Sequence edits in a minibinder against a fungal copper chaperone

The target was the cytochrome c oxidase copper chaperone from Agaricomycetes.

Target sequence: MFASISSWWGGSTPAAPEKPYDPTDPKQNPLNPKGLKPCCACPETKSARDDCFLKANPGEADEKCKELVQKHIACMRGYGFKI

Starting binder: GLEVRLYADSNNNLILEVREGDDVVRHTVSKAQPYHSYEIEVLAREDVLTVKVIDRTLGRTYHIDDFAVESKPSDVRRPLDGYARLNQ

A model of the two together, with the target as the first chain:
């Protein structure tokens, strides 16, 4: 008999103030089983987006880099981030 | 709460700092350029905070980063400061 189950259930977790949804917690977010942080989940699309902003001429970044921003957002959504 | 700060350290490294409660993440962006104005643009989404560091003098983005936030969007606080904005 696994005592951890009985003890766990008998000890109702207090309704203390707690942080809301954590997308890096695999128990709350099954799309991110390794618990990757946003800085690190999508390194290829992140690098592409960042390089585009660094290279863009003044005033061009939003238009030129928009597609790369959207690709990074799509990759992040694949990990269950609500971005 | 959630705080985002931009400042120069003692070696003129431009530091982006994101703090949520006791959790602090720091990232070195670049060397701070003398007499340039900097600003932070923060896009708060439901789970992710996207922060841009912008050189206002040149109209260029120097850095973009994404941070997990546990607060709901209504609890997210915008940055108050940028290194160059404090010096103006």
């Amino acid at each position: 008999m696994f005592a951890s189950i009985s003890s766990w259930w008998g000890g109702s977790t207090p309704a203390a103030p707690e942080k809301p949804y954590d997308p890096t917690d695999p128990k709350q977010n099954p799309l991110n089983p390794k618990g990757l942080k946003p800085c690190c989940a999508c390194p290829e699309t992140k690098s592409a987006r960042d390089d585009c902003f660094l290279k863009a001429n003044p005033g061009e970044a939003d238009e030129k880099c928009k597609e790369l921003v959207q690709k990074h957002i799509a990759c992040m959504r694949g990990y269950g981030f609500k971005i | 709460g959630l705080e985002v700060r931009l400042y120069a350290d003692s070696n003129n490294n431009l530091i982006l700092e994101v703090r949520e409660g006791d959790d602090v993440v720091r990232h070195t962006v670049s060397k701070a350029q003398p007499y340039h104005s900097y600003e932070i643009e923060v896009l708060a989404r439901e789970d992710v905070l996207t922060v841009k560091v912008i050189d206002r003098t040149l109209g260029r983005t120097y850095h973009i980063d994404d941070f997990a936030v546990e607060s709901k969007p209504s609890d997210v606080r915008r940055p108050l400061d940028g290194y160059a904005r404090l010096n103006q």

All structures and all effects of sequence changes described here were computed, not measured.

The first mutant carried D47->N, in a binder loop, and its predicted affinity was about the same as that of the starting design, which remained the parent. Like aspartate, asparagine lay against the target's Y21, P23 and K82 and hydrogen-bonded to the K82 backbone. The two side chains have nearly the same shape, so the negative charge was probably dispensable.

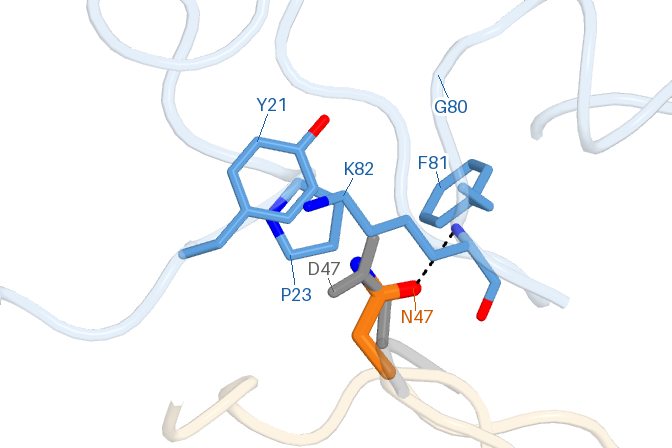
D47->N beside target Y21, P23 and K82, with the old side chain in gray, the new one in orange and target residues in blue. Dashes in these pictures mark polar contacts in a single prediction; some don't hold up in repeat predictions, and the text doesn't count them.

Combining D47->E with I64->Y, on strand 6, gave a mutant predicted to bind far more weakly. In the parent, D47 fitted against the target's K82, while I64 rested on its helical residues R49, D50 and F53. The mutant could not be placed reliably on the target. Either larger side chain might have spoiled a close fit, but their effects could not be separated.

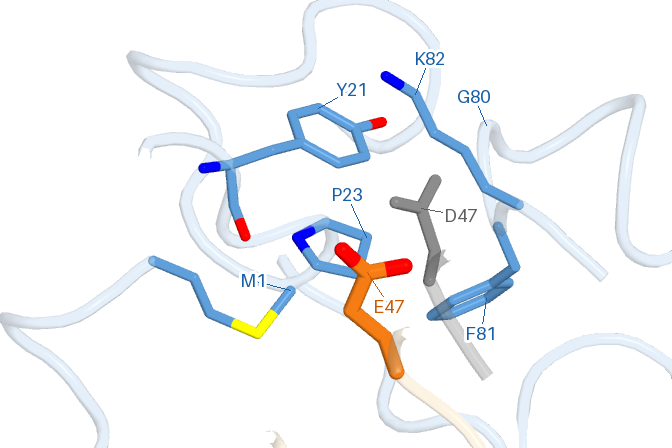
D47->E with target Y21, P23, F81 and K82.

D65->L, on strand 6, left predicted affinity essentially unchanged and was not kept. The aspartate had only grazed the target's K46, and leucine found no lasting partner. In this pose there seemed to be little to lose at that position.

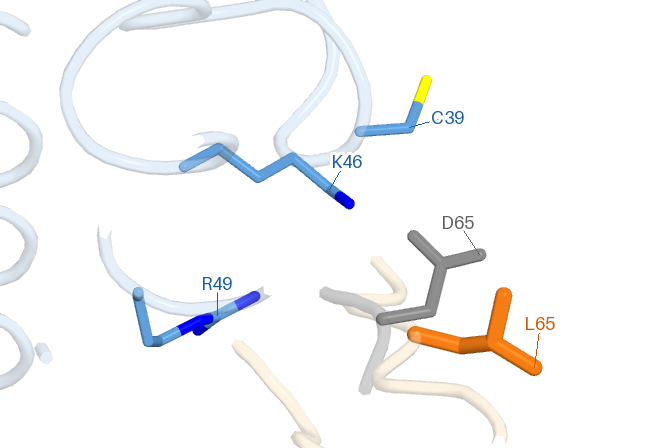
D65->L with target C39, K46 and R49.

With V48->H, on strand 5, predicted affinity was much lower. Valine had nestled among the target's P38, F81 and I83, all nonpolar, and the mutant had no dependable binding pose. Histidine is larger and has ring nitrogens that need hydrogen-bond partners, so it probably suited this greasy patch poorly.

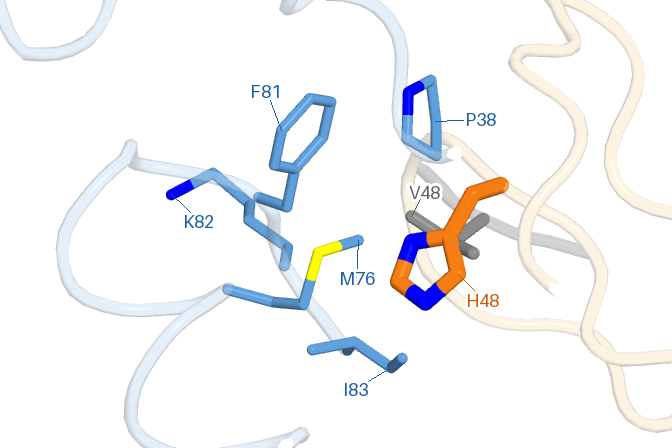
V48->H, laid onto the parent's pose, with target P38, F81 and I83.

The mutant with R45->W on strand 4 and D66->W on strand 6 was predicted to bind far more weakly than the parent. R45 had leaned on the target's I83, and D66 had touched its P38 while forming a salt bridge with its R49. The new pose was too uncertain to interpret. Loss of the charge pair and crowding by either indole ring were both plausible causes.

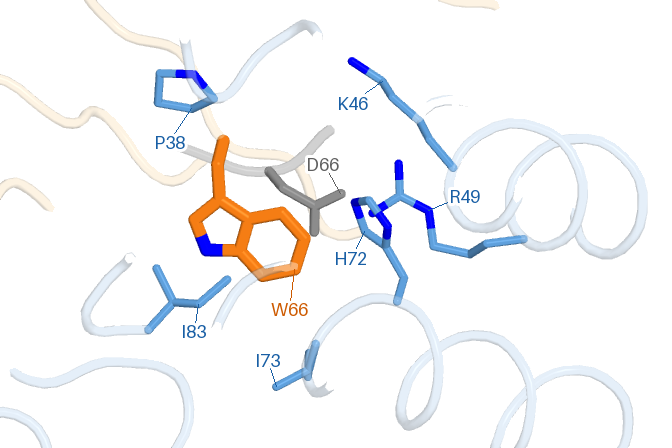
D66->W with target P38, K46, R49 and H72.

The loop edit E46->G raised predicted affinity, and this mutant became the parent. Glutamate had lain against the target's K82, with a hydrogen bond between their backbones, whereas glycine only brushed target A16 and K82. The binder shifted, bringing its L43 onto the target's W9 and its K52 onto the target's W8. Since the edited residue lost contact, the gain may have come from glycine's backbone freedom, which could let the binder settle differently.

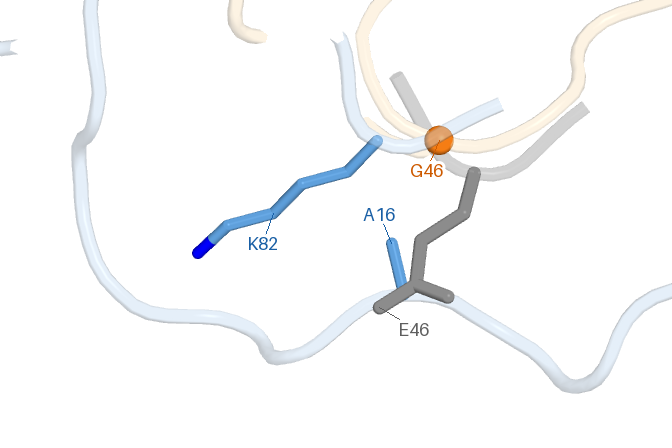
E46->G, with the old binder laid onto the new pose, near target A16 and K82.

Next, V25->E on strand 3 gave a mutant predicted to bind more tightly, and the edit was carried forward. Valine had made no consistent contact, while glutamate just reached the target's K37, where opposite charges may have helped. The pose moved again: binder H27 came to rest on target C39, and the contacts with target W8 and W9 disappeared.

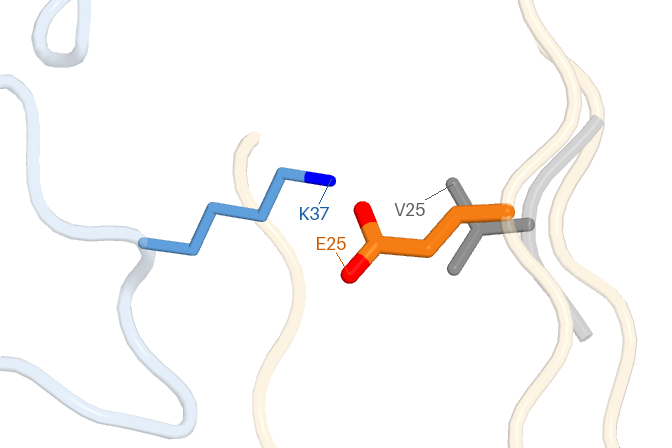
V25->E with target K37.

Predicted affinity was far lower when E25->Y was paired with T50->Q on strand 5. E25 had been at the edge of the target's K37, and T50 at the edge of its R49. No trustworthy pose emerged for the mutant, and such light contacts did not by themselves explain so large a loss.

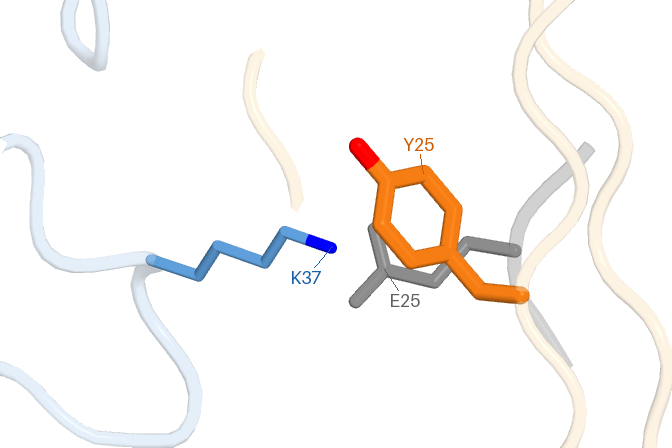
E25->Y, laid onto the parent's pose, with target K37.

Y62->I on strand 6 and E70->K in the following loop together gave higher predicted affinity, and both entered the parent. Isoleucine skimmed the target's L54 just as tyrosine had. E70, initially paired with target K19, had by now no stable partner, whereas lysine lay along target P20 and D22, plausibly favored by the acidic D22. The pose also shifted, giving binder D65 a salt bridge to target K46 and binder D66 a hydrogen bond to target H72. Neither edit was tested alone, so the credit belonged to the pair.

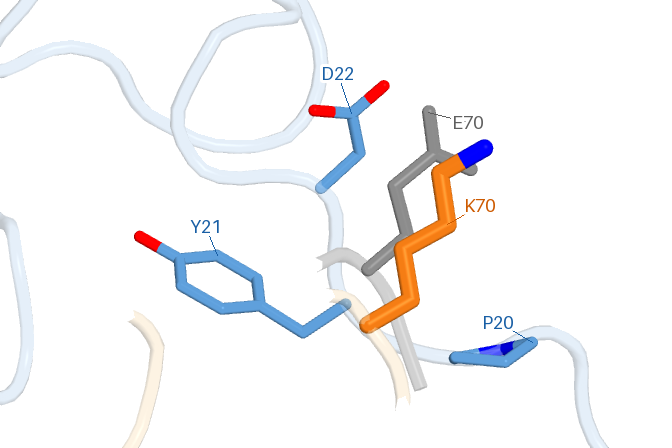
E70->K with target P20, Y21 and D22.

P79->Y, in a binder loop, made no appreciable difference to predicted affinity, and the parent stood. Neither residue engaged the target consistently. Elsewhere, binder D66 gained a backbone hydrogen bond with target C39, while binder K70 slipped off target P20.

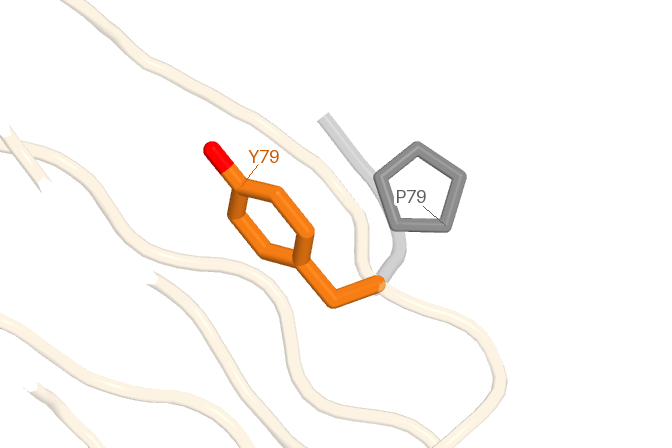
P79->Y, with the old binder laid onto the new pose and no target residue close enough to draw.

The E25->I mutant was predicted to bind more weakly. Isoleucine gave up glutamate's light contacts with target K37 and C39. Binder H27 also left C39, and binder I64 lost a backbone hydrogen bond to target K46. Both valine and isoleucine had now fared worse than glutamate here, suggesting that an acidic group near K37 served better than a branched hydrocarbon.

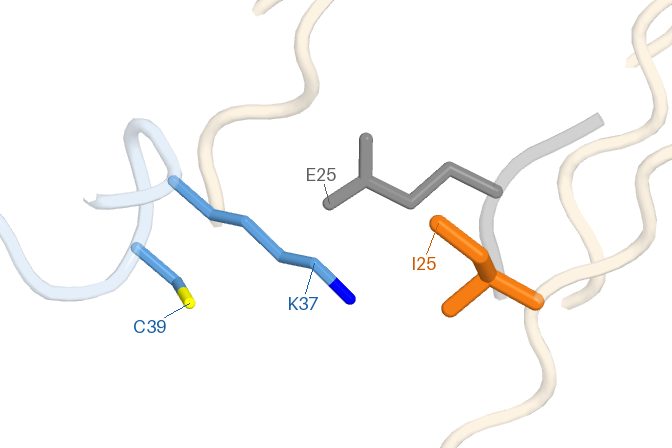
E25->I with target K37 and C39.

F67->E, on strand 6, lowered predicted affinity. Both side chains made only glancing contact with the target's P38, but the binder moved. Its V48 and I64 gained packing against target P38 and R49, respectively, while its H27 left target C39, its K70 left target P20, and its backbone hydrogen bond to target K46 broke. Phenylalanine may therefore have mattered indirectly, by supporting the binder's shape or orientation.

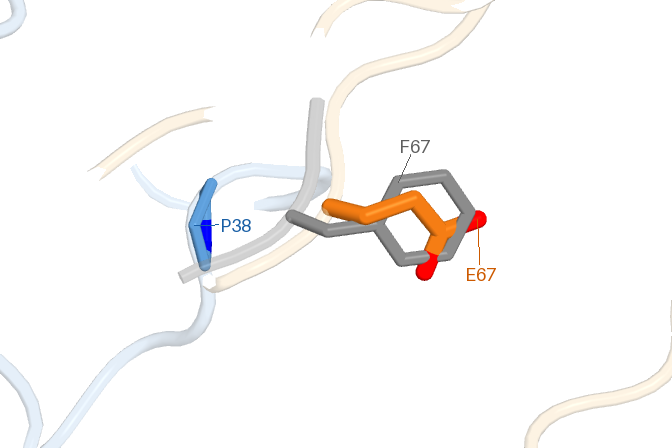
F67->E with target P38.

For A68->W on strand 6 combined with the loop edit S74->M, predicted affinity was lower. Position 74 stayed clear of the target. Tryptophan kept alanine's contact with target P38 and reached target D22 and P23 as well. In the shifted pose, however, binder D47 lost its packing against target Y21 and P23 and a hydrogen bond to the target's K82 backbone. The large ring may have displaced D47, and new contacts from binder R45 and R60 apparently did not compensate.

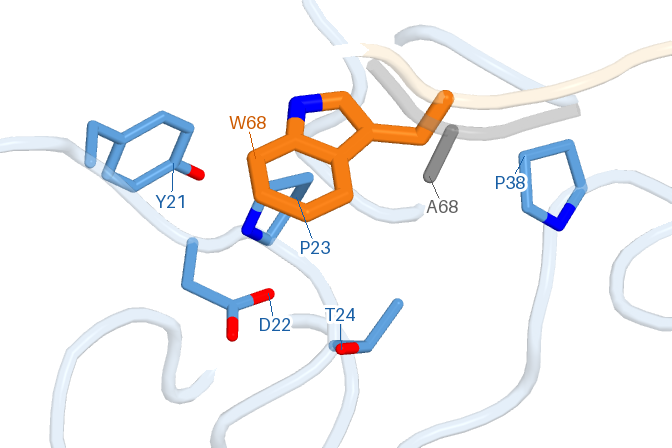
A68->W with target Y21, D22, P23 and P38.

A mutant joining D47->N with V48->L was predicted to bind about as tightly as the parent and was set aside. Asparagine preserved the hydrogen bonds to the target's K82 backbone. Leucine stayed on target I83 and exchanged target F81 for P38. As the pose shifted, binder R45 reached target I73, but contacts with target C39 and K46 were lost. Compared with the histidine result, this suggested that position 48 could accept a little more bulk if it remained aliphatic.

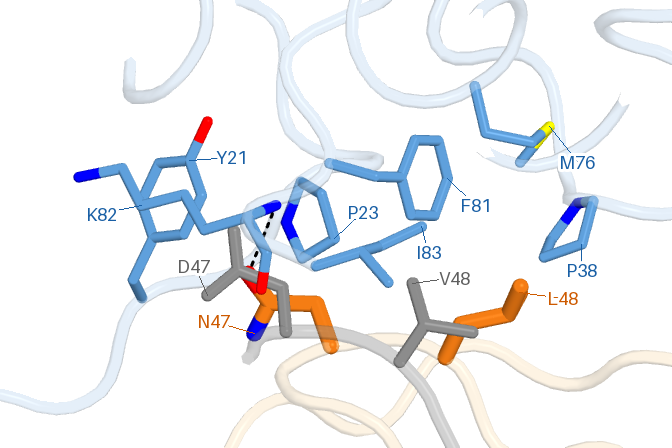
D47->N and V48->L with target Y21, P23, P38, F81, K82 and I83.

T61->I and I64->M, both on strand 6, produced a mutant predicted to bind more tightly, and it took over as the parent. Threonine had only brushed the target's F53 and L54, whereas isoleucine, in an adjusted pose, packed against F53. Methionine retained the backbone hydrogen bond to target K46 and the contacts with target D50 and F53, and also reached target R49. Together the edits probably covered this helix better, with a nonpolar branch on the aromatic ring and a flexible chain beside the arginine.

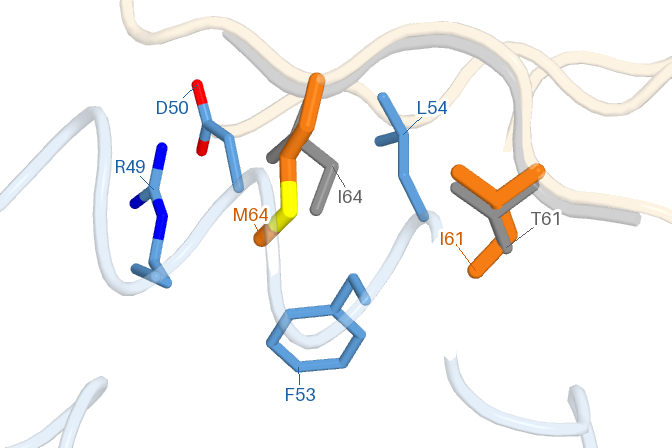
T61->I and I64->M with target R49, D50, F53 and L54.

With D65->M and the loop edit V69->A, predicted affinity fell. Methionine touched the target's C39 but could not replace aspartate's salt bridge to its K46. Alanine lost valine's faint contacts with target Y21 and P23. The missing charge pair was a likely contributor, though this mutant did not isolate it.

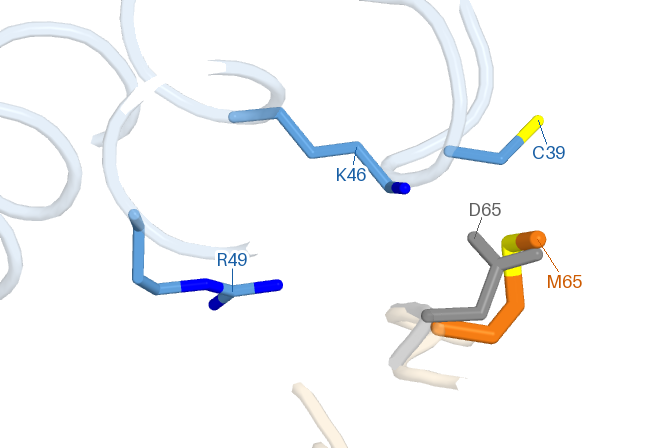
D65->M with target C39, K46 and R49.

D65->L, made alone on the current parent, gave lower predicted affinity. Leucine had no steady partner, and the salt bridge to target K46 was gone. Binder H27 and D66 also lost their respective contacts with target C39 and H72, and binder R45 approached the like-charged target R77. The same edit had been neutral when D65 scarcely reached K46, so the aspartate's value seemed to depend on a pose that let the charges pair.

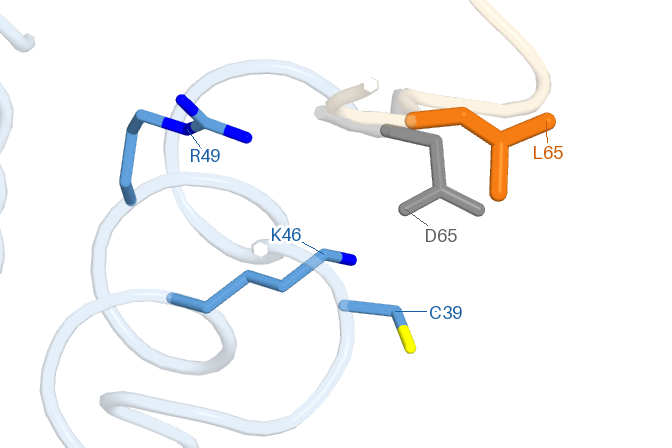
D65->L with target C39, K46 and R49.

Two strand 6 edits, R60->I and A68->L, left predicted affinity about level and were not adopted. Position 60 traded a marginal contact with target L54 for another with target P58. Leucine at 68 kept target P38 and added target P23 and T24, without the loss of binder D47 contacts seen in the tryptophan mutant. The extra packing brought no evident net benefit.

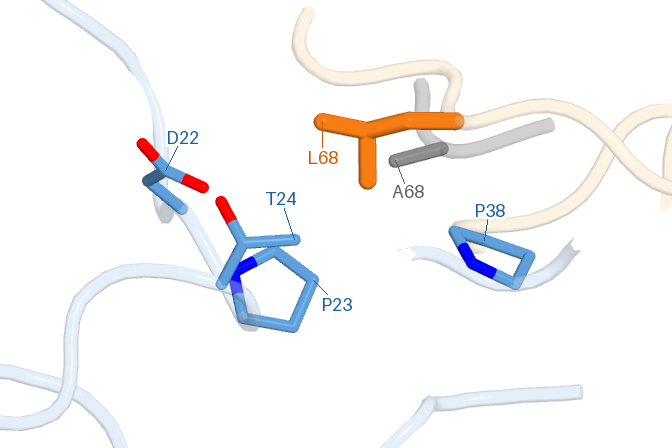
A68->L with target D22, P23, T24 and P38.

The T50->W mutant was predicted to bind more weakly. Threonine had hardly reached the target's R49, while tryptophan pressed against the target's R49, F53 and V69. Meanwhile binder I61 came off F53, binder M64 came off R49, binder K52 lost its salt bridge to target D62, and binder R45 drew near the positive target R77. The indole appeared to compete for a surface that its neighbors already covered well.

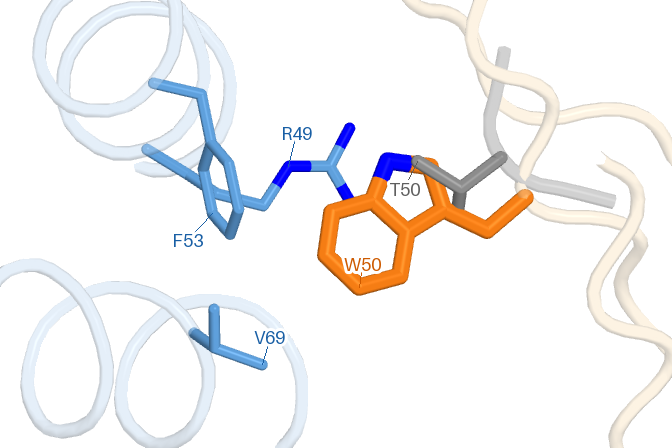
T50->W with target R49, F53 and V69.

The best design overall carried V25->E, E46->G, T61->I, Y62->I, I64->M and E70->K. Its predicted affinity was far higher than that of the starting binder, and its interface was modelled with confidence.

Final binder: GLEVRLYADSNNNLILEVREGDDVERHTVSKAQPYHSYEIEVLARGDVLTVKVIDRTLGRIIHMDDFAVKSKPSDVRRPLDGYARLNQ

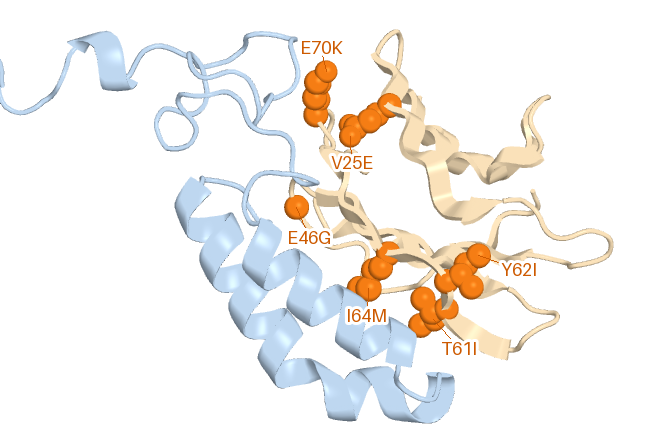
The whole final complex, with the target in pale blue, the binder in pale orange and side chains that differ from the start as orange spheres.

Taken together, the predictions favored a binder that laid strand 6 along the target's helical face from K46 to F53. Nonpolar side chains at binder positions 61 and 64, here isoleucine and methionine, covered target F53 and its surroundings. Complementary charges bordered that patch, with binder D65 paired to target K46, binder D66 to target R49, and binder K52 to target D62.

Against the target's loops, the predictions favored a short polar residue, aspartate or asparagine, at binder position 47 to hydrogen-bond with the target's K82 backbone, and valine or leucine at 48 for the nonpolar patch around target I83. They also favored glycine at binder position 46, glutamate at 25 near target K37, and lysine at 70 near target D22, the last tested only alongside isoleucine at 62.

The changes to avoid in the binder were histidine at 48, glutamate at 67, a branched nonpolar residue at 25, and removal of the D65 charge once it was paired. Every mutant that put a new tryptophan or tyrosine at the interface also had lower predicted affinity, although most carried a second edit. Where such a ring could be modelled, it gained contacts of its own while its neighbors lost theirs.